Side-chain changes in a minibinder against CheW

The target is CheW, a bacterial chemotaxis protein that couples chemoreceptors to the kinase CheA.

Target sequence: MSTEEKKGLKQQQLVSFRLGVEEYGVSIMKVQEIIRMQEITKVPQMPDFIEGIINLRGNVIPIIDLRKRFGLSCAEKTIDSRIVVVSVRERIVGIIVDGVSEVLRLSEEQIEPPPPAVSTAGREYIKGVGKLEKRLLILLDIDKILSSEEHNVIESAI

Starting binder, 66 residues: SAARMAELQNQKFDLLDEDVRLMKEARALEAAGKDTPAAQEKYRKLLEKNRIKMAEVRALIKAEMQ

In silico complex, binder last:
Amino acid sequence: MSTEEKKGLKQQQLVSFRLGVEEYGVSIMKVQEIIRMQEITKVPQMPDFIEGIINLRGNVIPIIDLRKRFGLSCAEKTIDSRIVVVSVRERIVGIIVDGVSEVLRLSEEQIEPPPPAVSTAGREYIKGVGKLEKRLLILLDIDKILSSEEHNVIESAI
Amino acid sequence: SAARMAELQNQKFDLLDEDVRLMKEARALEAAGKDTPAAQEKYRKLLEKNRIKMAEVRALIKAEMQ
């Protein structure tokens, strides 16, 4: 295969979304579906970033607020807010986002390692920065947004 | 196989892309005050059809990984 064919086979396929003023991307392989906001049932004695649970077609799904998880400002939800249903280490969870932007492909040439300031902050869930023509995406490793202990707490409560 | 997995991933891409387009269309109608009960039902059915296709594609991807 030519070098260009091999590069084409290494494209990243992503859903991009907003958390506050920043734009993030997650691999489509981790995304199950995107749904409208629903009423979230609070569960006592959970970490702050766990908003609660929802019933999605008979399945109980924990809902995570990544703004709280990442220490971002928590603006009020709007009509553009969505829940992105993802697989995190084989567990289905929903993440609240401020809006879904698009589904896109990035080549390896468009992906850079995290900036040094981010790398030195110990933010293991950031795997890179995607370069678009007029904006940047923070690429998430969705399997690293929760620690193993946090996974255990969620499994025990649900 | 690698070729089959790539095809399934492209199918998943197309379904998610369609979901995002449908959601944006429905949101635009809401913003314009044109979100009639008929429009709501139209988009509900289109999104449900895509959800069913997505579940099928996810099952195929899972089987291919084994």
């Amino acid at each position: 295969m030519s070098t260009e064919e091999k590069k084409g086979l290494k494209q990243q396929q992503l859903v991009s979304f907003r958390l506050g003023v920043e734009e993030y991307g997650v691999s489509i392989m981790k995304v199950q579906e995107i749904i409208r906001m629903q009423e979230i049932t609070k569960v006592p004695q959970m970490p702050d970033f766990i908003e609660g649970i929802i019933n999605l077609r008979g399945n109980v799904i924990p809902i995570i607020d990544l703004r709280k998880r990442f220490g971002l400002s928590c603006a009020e939800k709007t009509i553009d807010s969505r829940i992105v249903v993802v697989s995190v280490r084989e567990r289905i969870v929903g993440i609240i986002v401020d809006g879904v932007s698009e589904v896109l492909r990035l080549s390896e040439e468009q992906i850079e390692p995290p900036p040094p300031a981010v790398s030195t902050a110990g933010r293991e869930y950031i795997k890179g920065v995607g370069k678009l023509e007029k904006r940047l995406l923070i690429l998430l490793d969705i399997d690293k947004i929760l620690s193993s202990e946090e996974h255990n707490v969620i499994e025990s409560a649900i | 196989s690698a070729a089959r997995m790539a095809e399934l991933q492209n199918q998943k891409f197309d379904l998610l892309d369609e979901d995002v387009r449908l959601m944006k269309e429905a949101r635009a109608l809401e913003a314009a005050g044109k979100d009639t009960p008929a429009a709501q039902e139209k988009y509900r059915k289109l999104l449900e059809k895509n959800r069913i296709k997505m579940a099928e594609v996810r099952a195929l991807i899972k089987a291919e990984m084994q």

The site on CheW is built largely from strands. It offers a nonpolar surface, including Ile28, Met29, Val31, Ile34, Val100 and Val103, along with exposed backbone groups. Target Gln13 and Arg105 lie at one end, and Arg36, Ile79, Asp80 and Arg82 at the other. The binder lays its first helix, which includes residues 6 to 31, along this site, with support from its second helix.

No experimental measurements are involved: structures and binding effects alike are computational predictions. Each mutant is made from, and compared with, the current lead, meaning the best design so far.

1. The R27E mutant is predicted to engage the target about as strongly as the starting design, which remains the current lead. Binder Arg27 rests against target Ile79 and forms a salt bridge with Asp80. Glutamate puts a like charge beside that aspartate but pairs with target Arg82. With both charges on offer here, one ion pair appears to substitute for the other.

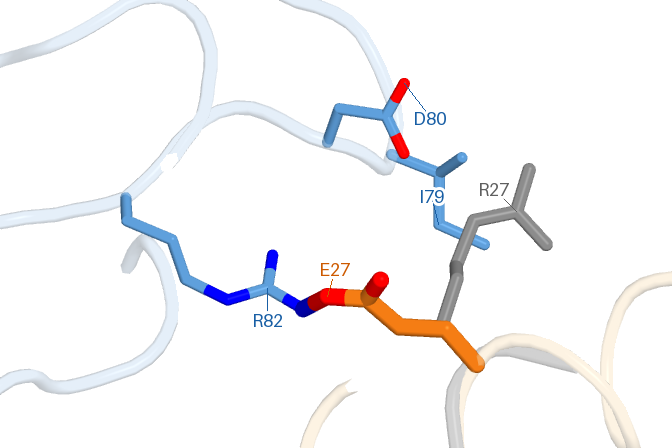
R27E beside target Ile79, Asp80 and Arg82, with the old side chain in gray, the new one in orange and target residues in blue. In every panel, a dashed line is a polar contact in that particular model; some don't hold up in repeat predictions, and the text doesn't count them.

2. What N10F+R27Y does is sharply reduce predicted binding, and the pair is dropped. In the current lead, binder Asn10 hydrogen-bonds to target Gln13 and Arg105, while binder Arg27 pairs with target Asp80. The mutant cannot be placed reliably on CheW, so its contacts are unknown. Phenylalanine cannot reproduce those hydrogen bonds and tyrosine lacks the charge, so either change could contribute.

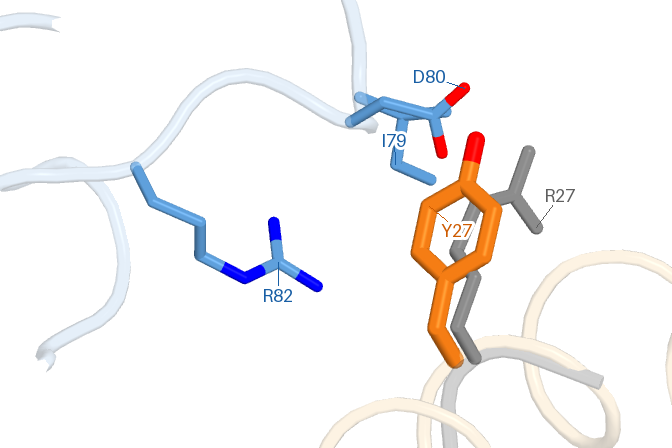
R27Y, overlaid on the earlier design's pose, near target Ile79, Asp80 and Arg82.

3. Relative to the current lead, A6M+D19L makes the modelled interaction stronger, and both changes are carried forward. Neither original residue has a steady partner on CheW. Now binder Met6 grazes target Glu5, binder Leu19 settles against target Ile34, and binder Met23 gains contact with target Ile35. Replacing a carboxylate with a nonpolar group beside an isoleucine is a plausible benefit, although this mutant does not separate the two changes.

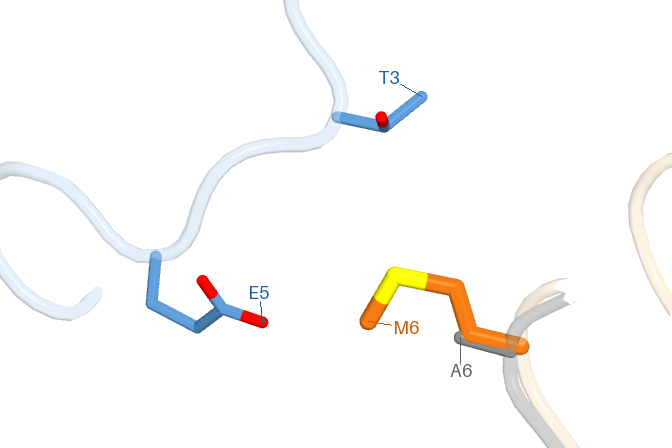
A6M with target Thr3 and Glu5.

4. Note that N10G is expected to weaken the complex greatly, so Asn10 stays. Glycine removes the binder amide that bonds to target Gln13 and Arg105, and no dependable binding geometry emerges. Because this change comes alone, it suggests that those hydrogen bonds matter, though glycine's tendency to destabilize helices may add to the cost.

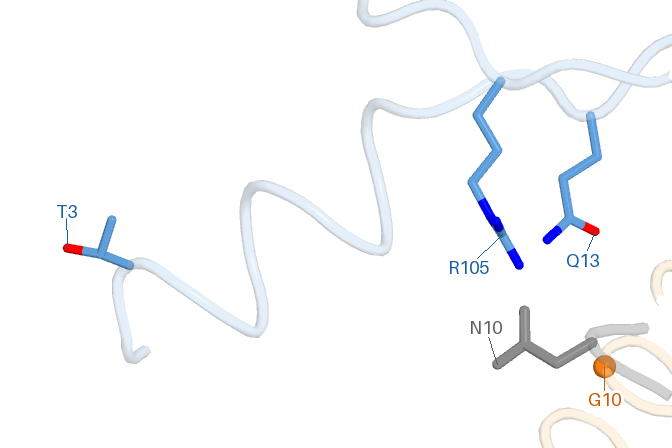
N10G with target Thr3, Gln13 and Arg105.

5. The F13S+L19W mutant loses predicted affinity and is set aside. Binder Phe13 lies against target Gln13, Val103, Leu104 and Arg105, whereas serine offers only a hydrogen bond to that glutamine. Binder Trp19 reaches beyond target Ile34 to Ile35 and Arg82. Neighboring contacts shift both ways: binder Leu16 trades target Val103 for Ile34, for example, and binder Asn10 loses its bond to target Arg105. Losing the phenyl ring is a likely cause, but the bulky tryptophan may share the responsibility.

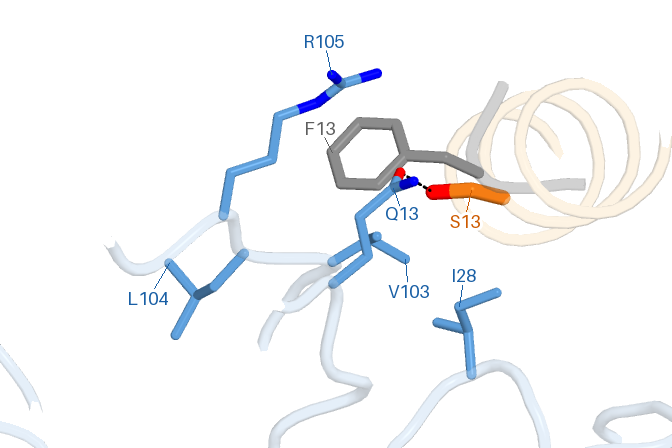
F13S among target Gln13, Ile28, Val103, Leu104 and Arg105.

6. Once Q9H is introduced, the design is predicted to become a far weaker binder, and Gln9 is retained. Both glutamine and histidine at this binder position lean on target Met29, so the contacts do not explain the loss. Keeping the same neighbor is no guarantee of an equivalent interaction.

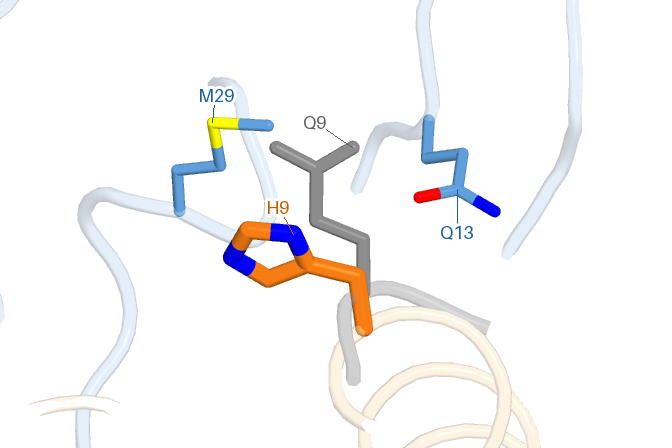
Q9H with target Gln13 and Met29.

7. The M6F+L47W mutant is computed to engage the target far less strongly than the current lead, and is discarded. Beforehand, binder Met6 only brushes target Glu5, and binder Leu47, on the second helix, has no lasting contact with CheW. The mutant's position on the target is uncertain. The large aromatic groups might disturb the binder's own packing or its approach, but the contacts cannot settle this.

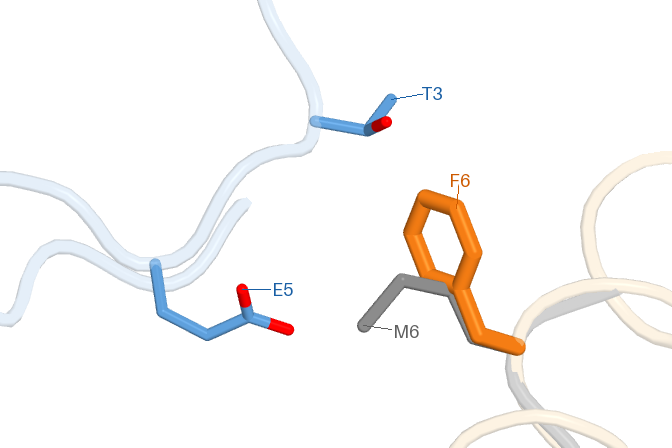
M6F, overlaid on the earlier design's pose, near target Thr3 and Glu5.

8. The predicted effect of M6K is to reduce binding, so Met6 stays. One might expect a binder lysine to pair with target Glu5, but it finds no steady partner, and methionine's light touch on that residue is lost. Methionine is thus preferred to lysine here, although so faint a contact gives little clue why.

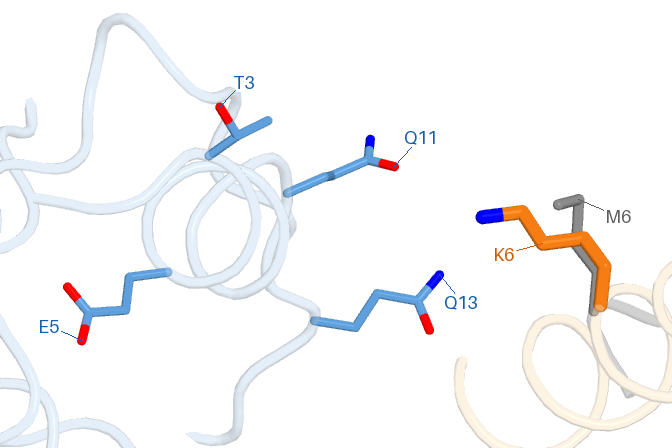
M6K with target Thr3, Glu5, Gln11 and Gln13.

9. Relative to the current lead, A31K makes the predicted interaction stronger, and it is adopted. Binder Ala31 has no regular contact with CheW, while the longer lysine just reaches target Asp80. No salt bridge is seen, but a loose attraction between opposite charges at the rim of the site could account for the gain.

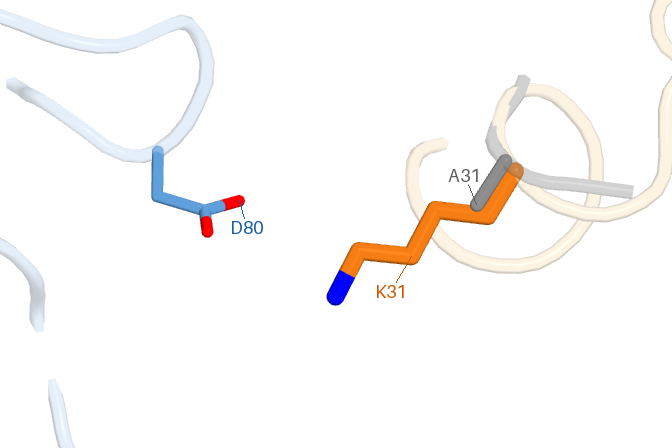
A31K beside target Asp80.

10. K31N is expected to weaken the complex severely, and Lys31 is kept. Asparagine loses touch with target Asp80, and binder Lys24 no longer rests against target Ser101. The direction fits the idea that a long, positive side chain helps here, though these modest contact differences do not fully account for the size of the loss.

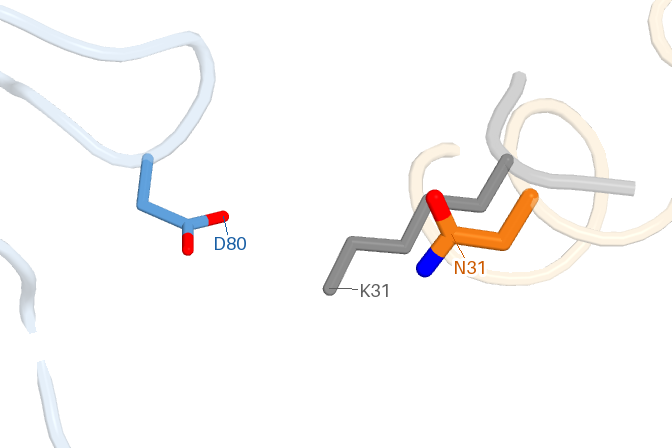
K31N beside target Asp80.

11. The V20L+R27K mutant loses affinity in the calculation, leaving the current lead in place. Binder Leu20 keeps valine's contacts with target Val100 and Val103 and adds Glu102. Binder Lys27 preserves the salt bridge to target Asp80 but gives up Ile79. Meanwhile, binder Lys24 loses its backbone hydrogen bond and packing with target Ser101, and binder Met23 parts from target Arg82. The larger leucine may nudge the helix away, though the lysine could also be responsible.

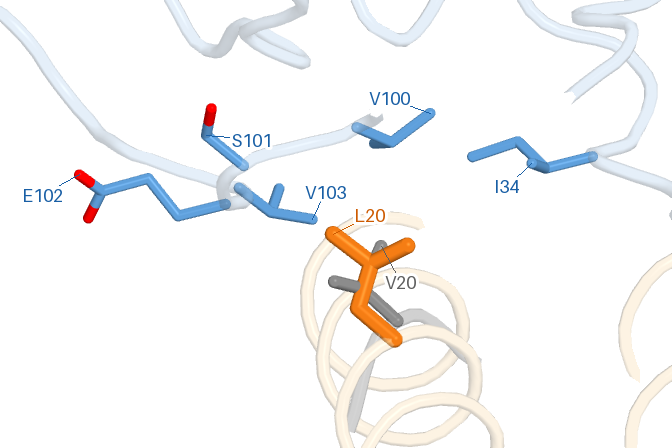
V20L among target Ile34, Val100, Ser101, Glu102 and Val103.

12. Once D17K is introduced, the design is predicted to bind more tightly, and it becomes the current lead. Binder Asp17 scarcely reaches target Val103. Lysine lies along that valine and hydrogen-bonds to its backbone. Its chemistry seems well suited to an exposed strand: the hydrocarbon stem can cover a nonpolar side chain while the amino group donates to a carbonyl, which aspartate cannot do.

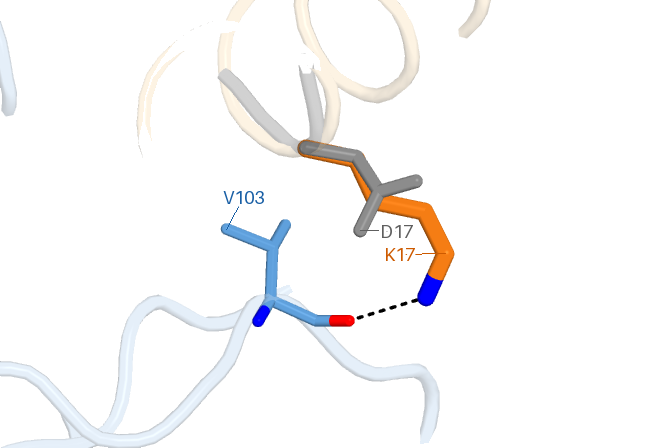
D17K beside target Val103.

13. The L19R+V20F mutant is modelled as engaging the target less strongly than the current lead, and is not kept. Binder Arg19 exchanges leucine's packing on target Ile34 for a hydrogen bond to its backbone. Binder Phe20 spreads beyond target Val100 and Val103 to Val15, Ile34, Ser101 and Glu102, while binder Met23 loses target Ile35. The ring's wider reach may amount to crowding, or the loss of leucine may be what costs.

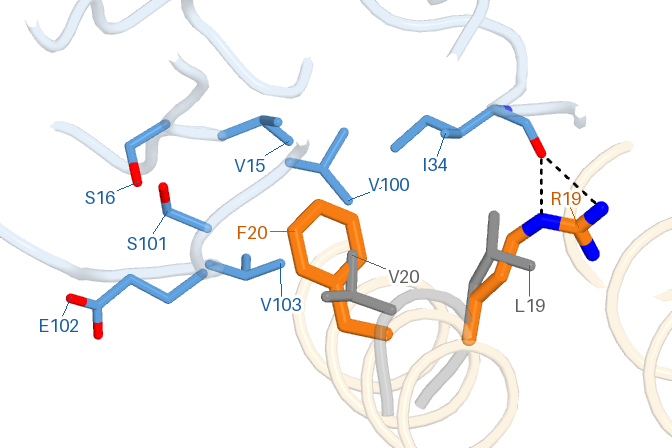
L19R+V20F with target Val15, Ile34 and Val100 through Val103.

14. What F13M+R27K does is cut predicted binding steeply, so neither change is taken up. Binder Met13 keeps most of phenylalanine's partners but misses target Ile28, and binder Lys27 still meets target Ile79 and Asp80. Elsewhere, binder Val20 loses target Val103, and binder Lys17 comes near the like charge of target Arg105. A flexible chain may fill this space less well than a flat ring. However, R27K also appears in weakened mutant 11, so F13M cannot take all the blame on this evidence.

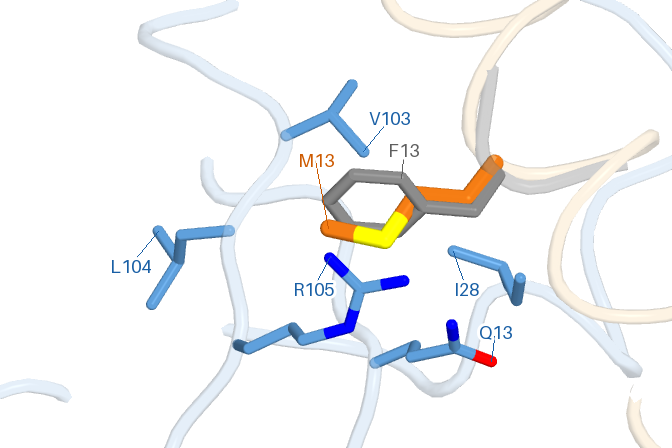
F13M among target Gln13, Ile28, Val103, Leu104 and Arg105.

15. Relative to the current lead, K17R makes the computed interaction neither clearly stronger nor weaker, and Lys17 stays. Binder Arg17 still lies against target Val103, but lacks the backbone hydrogen bond and sits near positive target Arg105. That bond therefore seems dispensable, and what the two residues share, length and positive charge, may matter more.

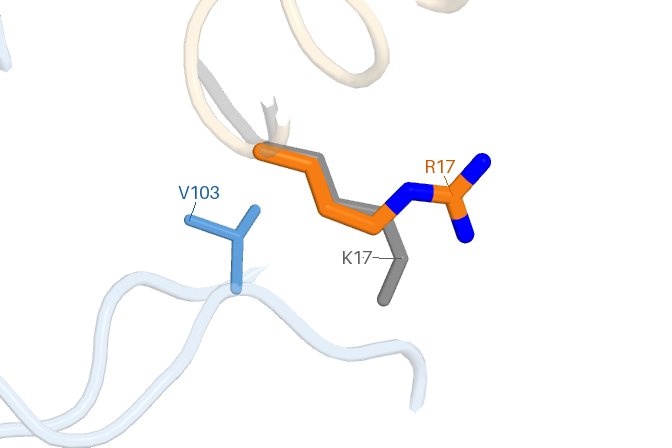
K17R beside target Val103.

16. Note that L19E is expected to leave the strength of the complex about unchanged, so Leu19 remains. Like leucine, binder Glu19 presses against target Ile34, and it also touches target Glu33 and hydrogen-bonds to the Ile34 backbone. The position evidently tolerates a negative charge. Glutamate is a carbon longer than the original aspartate, which may let it reach a bond that offsets the cost of partly burying its charge.

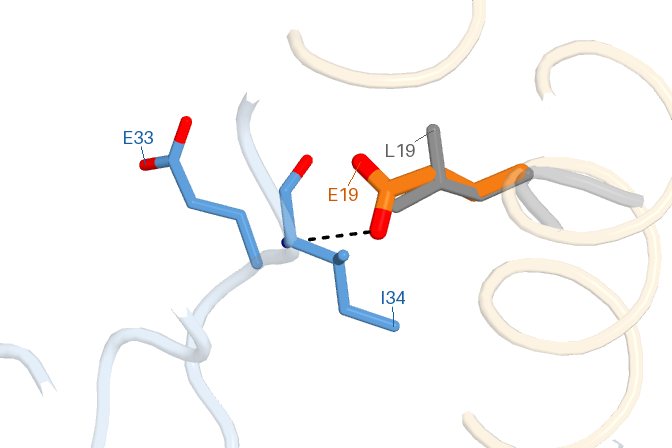
L19E with target Glu33 and Ile34.

17. The L19Y mutant loses predicted affinity and is passed over. Binder Tyr19 retains contact with target Ile34 and adds a hydrogen bond to its backbone, but binder Met23 loses target Ile35. The same loss accompanies Arg19 in mutant 13, suggesting that a large residue here can displace its neighbor one helical turn away.

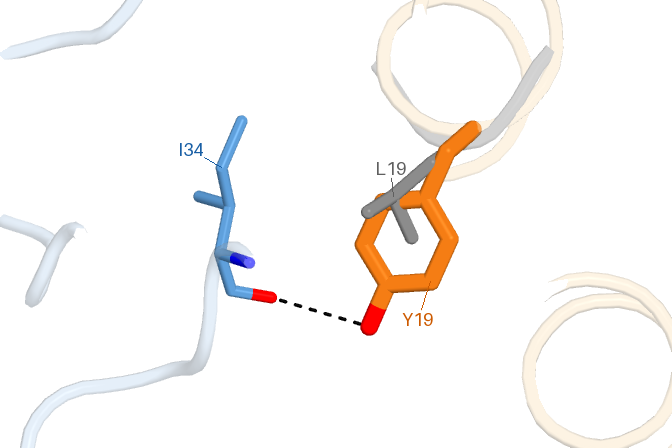
L19Y beside target Ile34.

18. Once L19P+R27I is introduced, the design is expected to bind more weakly, and the current lead stands. Binder Pro19 loses contact with target Ile34. Binder Ile27 sits against target Ile79 and Arg82 but cannot pair with Asp80. Binder Glu30 also picks up target Ile79, while binder Val20 loses target Val103. A proline that distorts the helix is a reasonable suspect, as is the missing salt bridge.

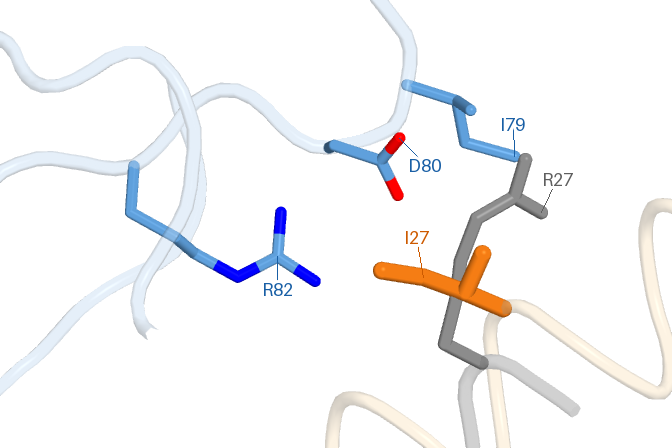
R27I with target Ile79, Asp80 and Arg82.

19. The K17H mutant is predicted to engage the target less strongly than the current lead, so Lys17 is retained. Binder His17 touches target Val103 without lysine's backbone hydrogen bond. Since arginine also lacks that bond and fares about as well as lysine, histidine's shorter reach and mostly neutral state are the likelier explanation.

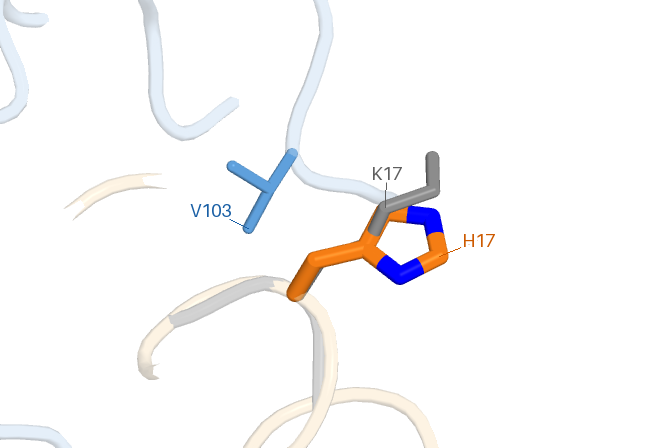
K17H beside target Val103.

The best design overall is mutant 12, which carries A6M+D17K+D19L+A31K. It is predicted to bind far better than the starting design, and its interface is modelled with confidence.

Final sequence: SAARMMELQNQKFDLLKELVRLMKEARALEKAGKDTPAAQEKYRKLLEKNRIKMAEVRALIKAEMQ

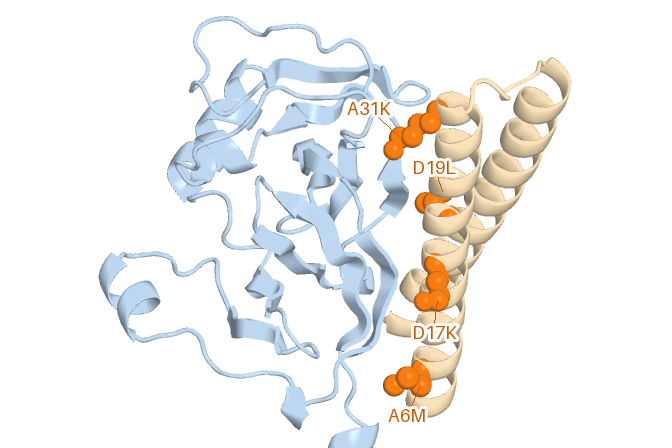
The whole final complex, with CheW in pale blue, the binder in pale orange and side chains that differ from the start as orange spheres.

The predictions favor a helix with a nonpolar face, formed by binder Phe13, Leu16, Leu19, Val20 and Met23, covering target Ile28, Val31, Ile34, Ile35, Val100 and Val103. Binder position 19 accepts leucine or glutamate. Phe13 and the compact Val20 look worth preserving, although their replacements are only tested alongside other changes. Near the start of the helix, single changes support keeping Met6 and especially the amides Gln9 and Asn10.

Around that face, the predictions favor long, positive binder side chains: lysine or arginine at 17, beside target Val103, and lysine at 31, near target Asp80. Binder position 27 can use arginine to pair with target Asp80 or glutamate to pair with target Arg82. Binder Lys12, Lys24 and Arg58 bond to the target backbone, and binder Glu30 pairs with target Arg36, but these positions, like 16 and 23, are never varied.

In the binder, the predictions argue against histidine at 9 or 17, glycine at 10, lysine at 6, tyrosine at 19 and asparagine at 31. More tentatively, they disfavor proline within the helix, loss of the ring at 13 and extra bulk at 19 or 20, even when the larger side chain touches more of CheW.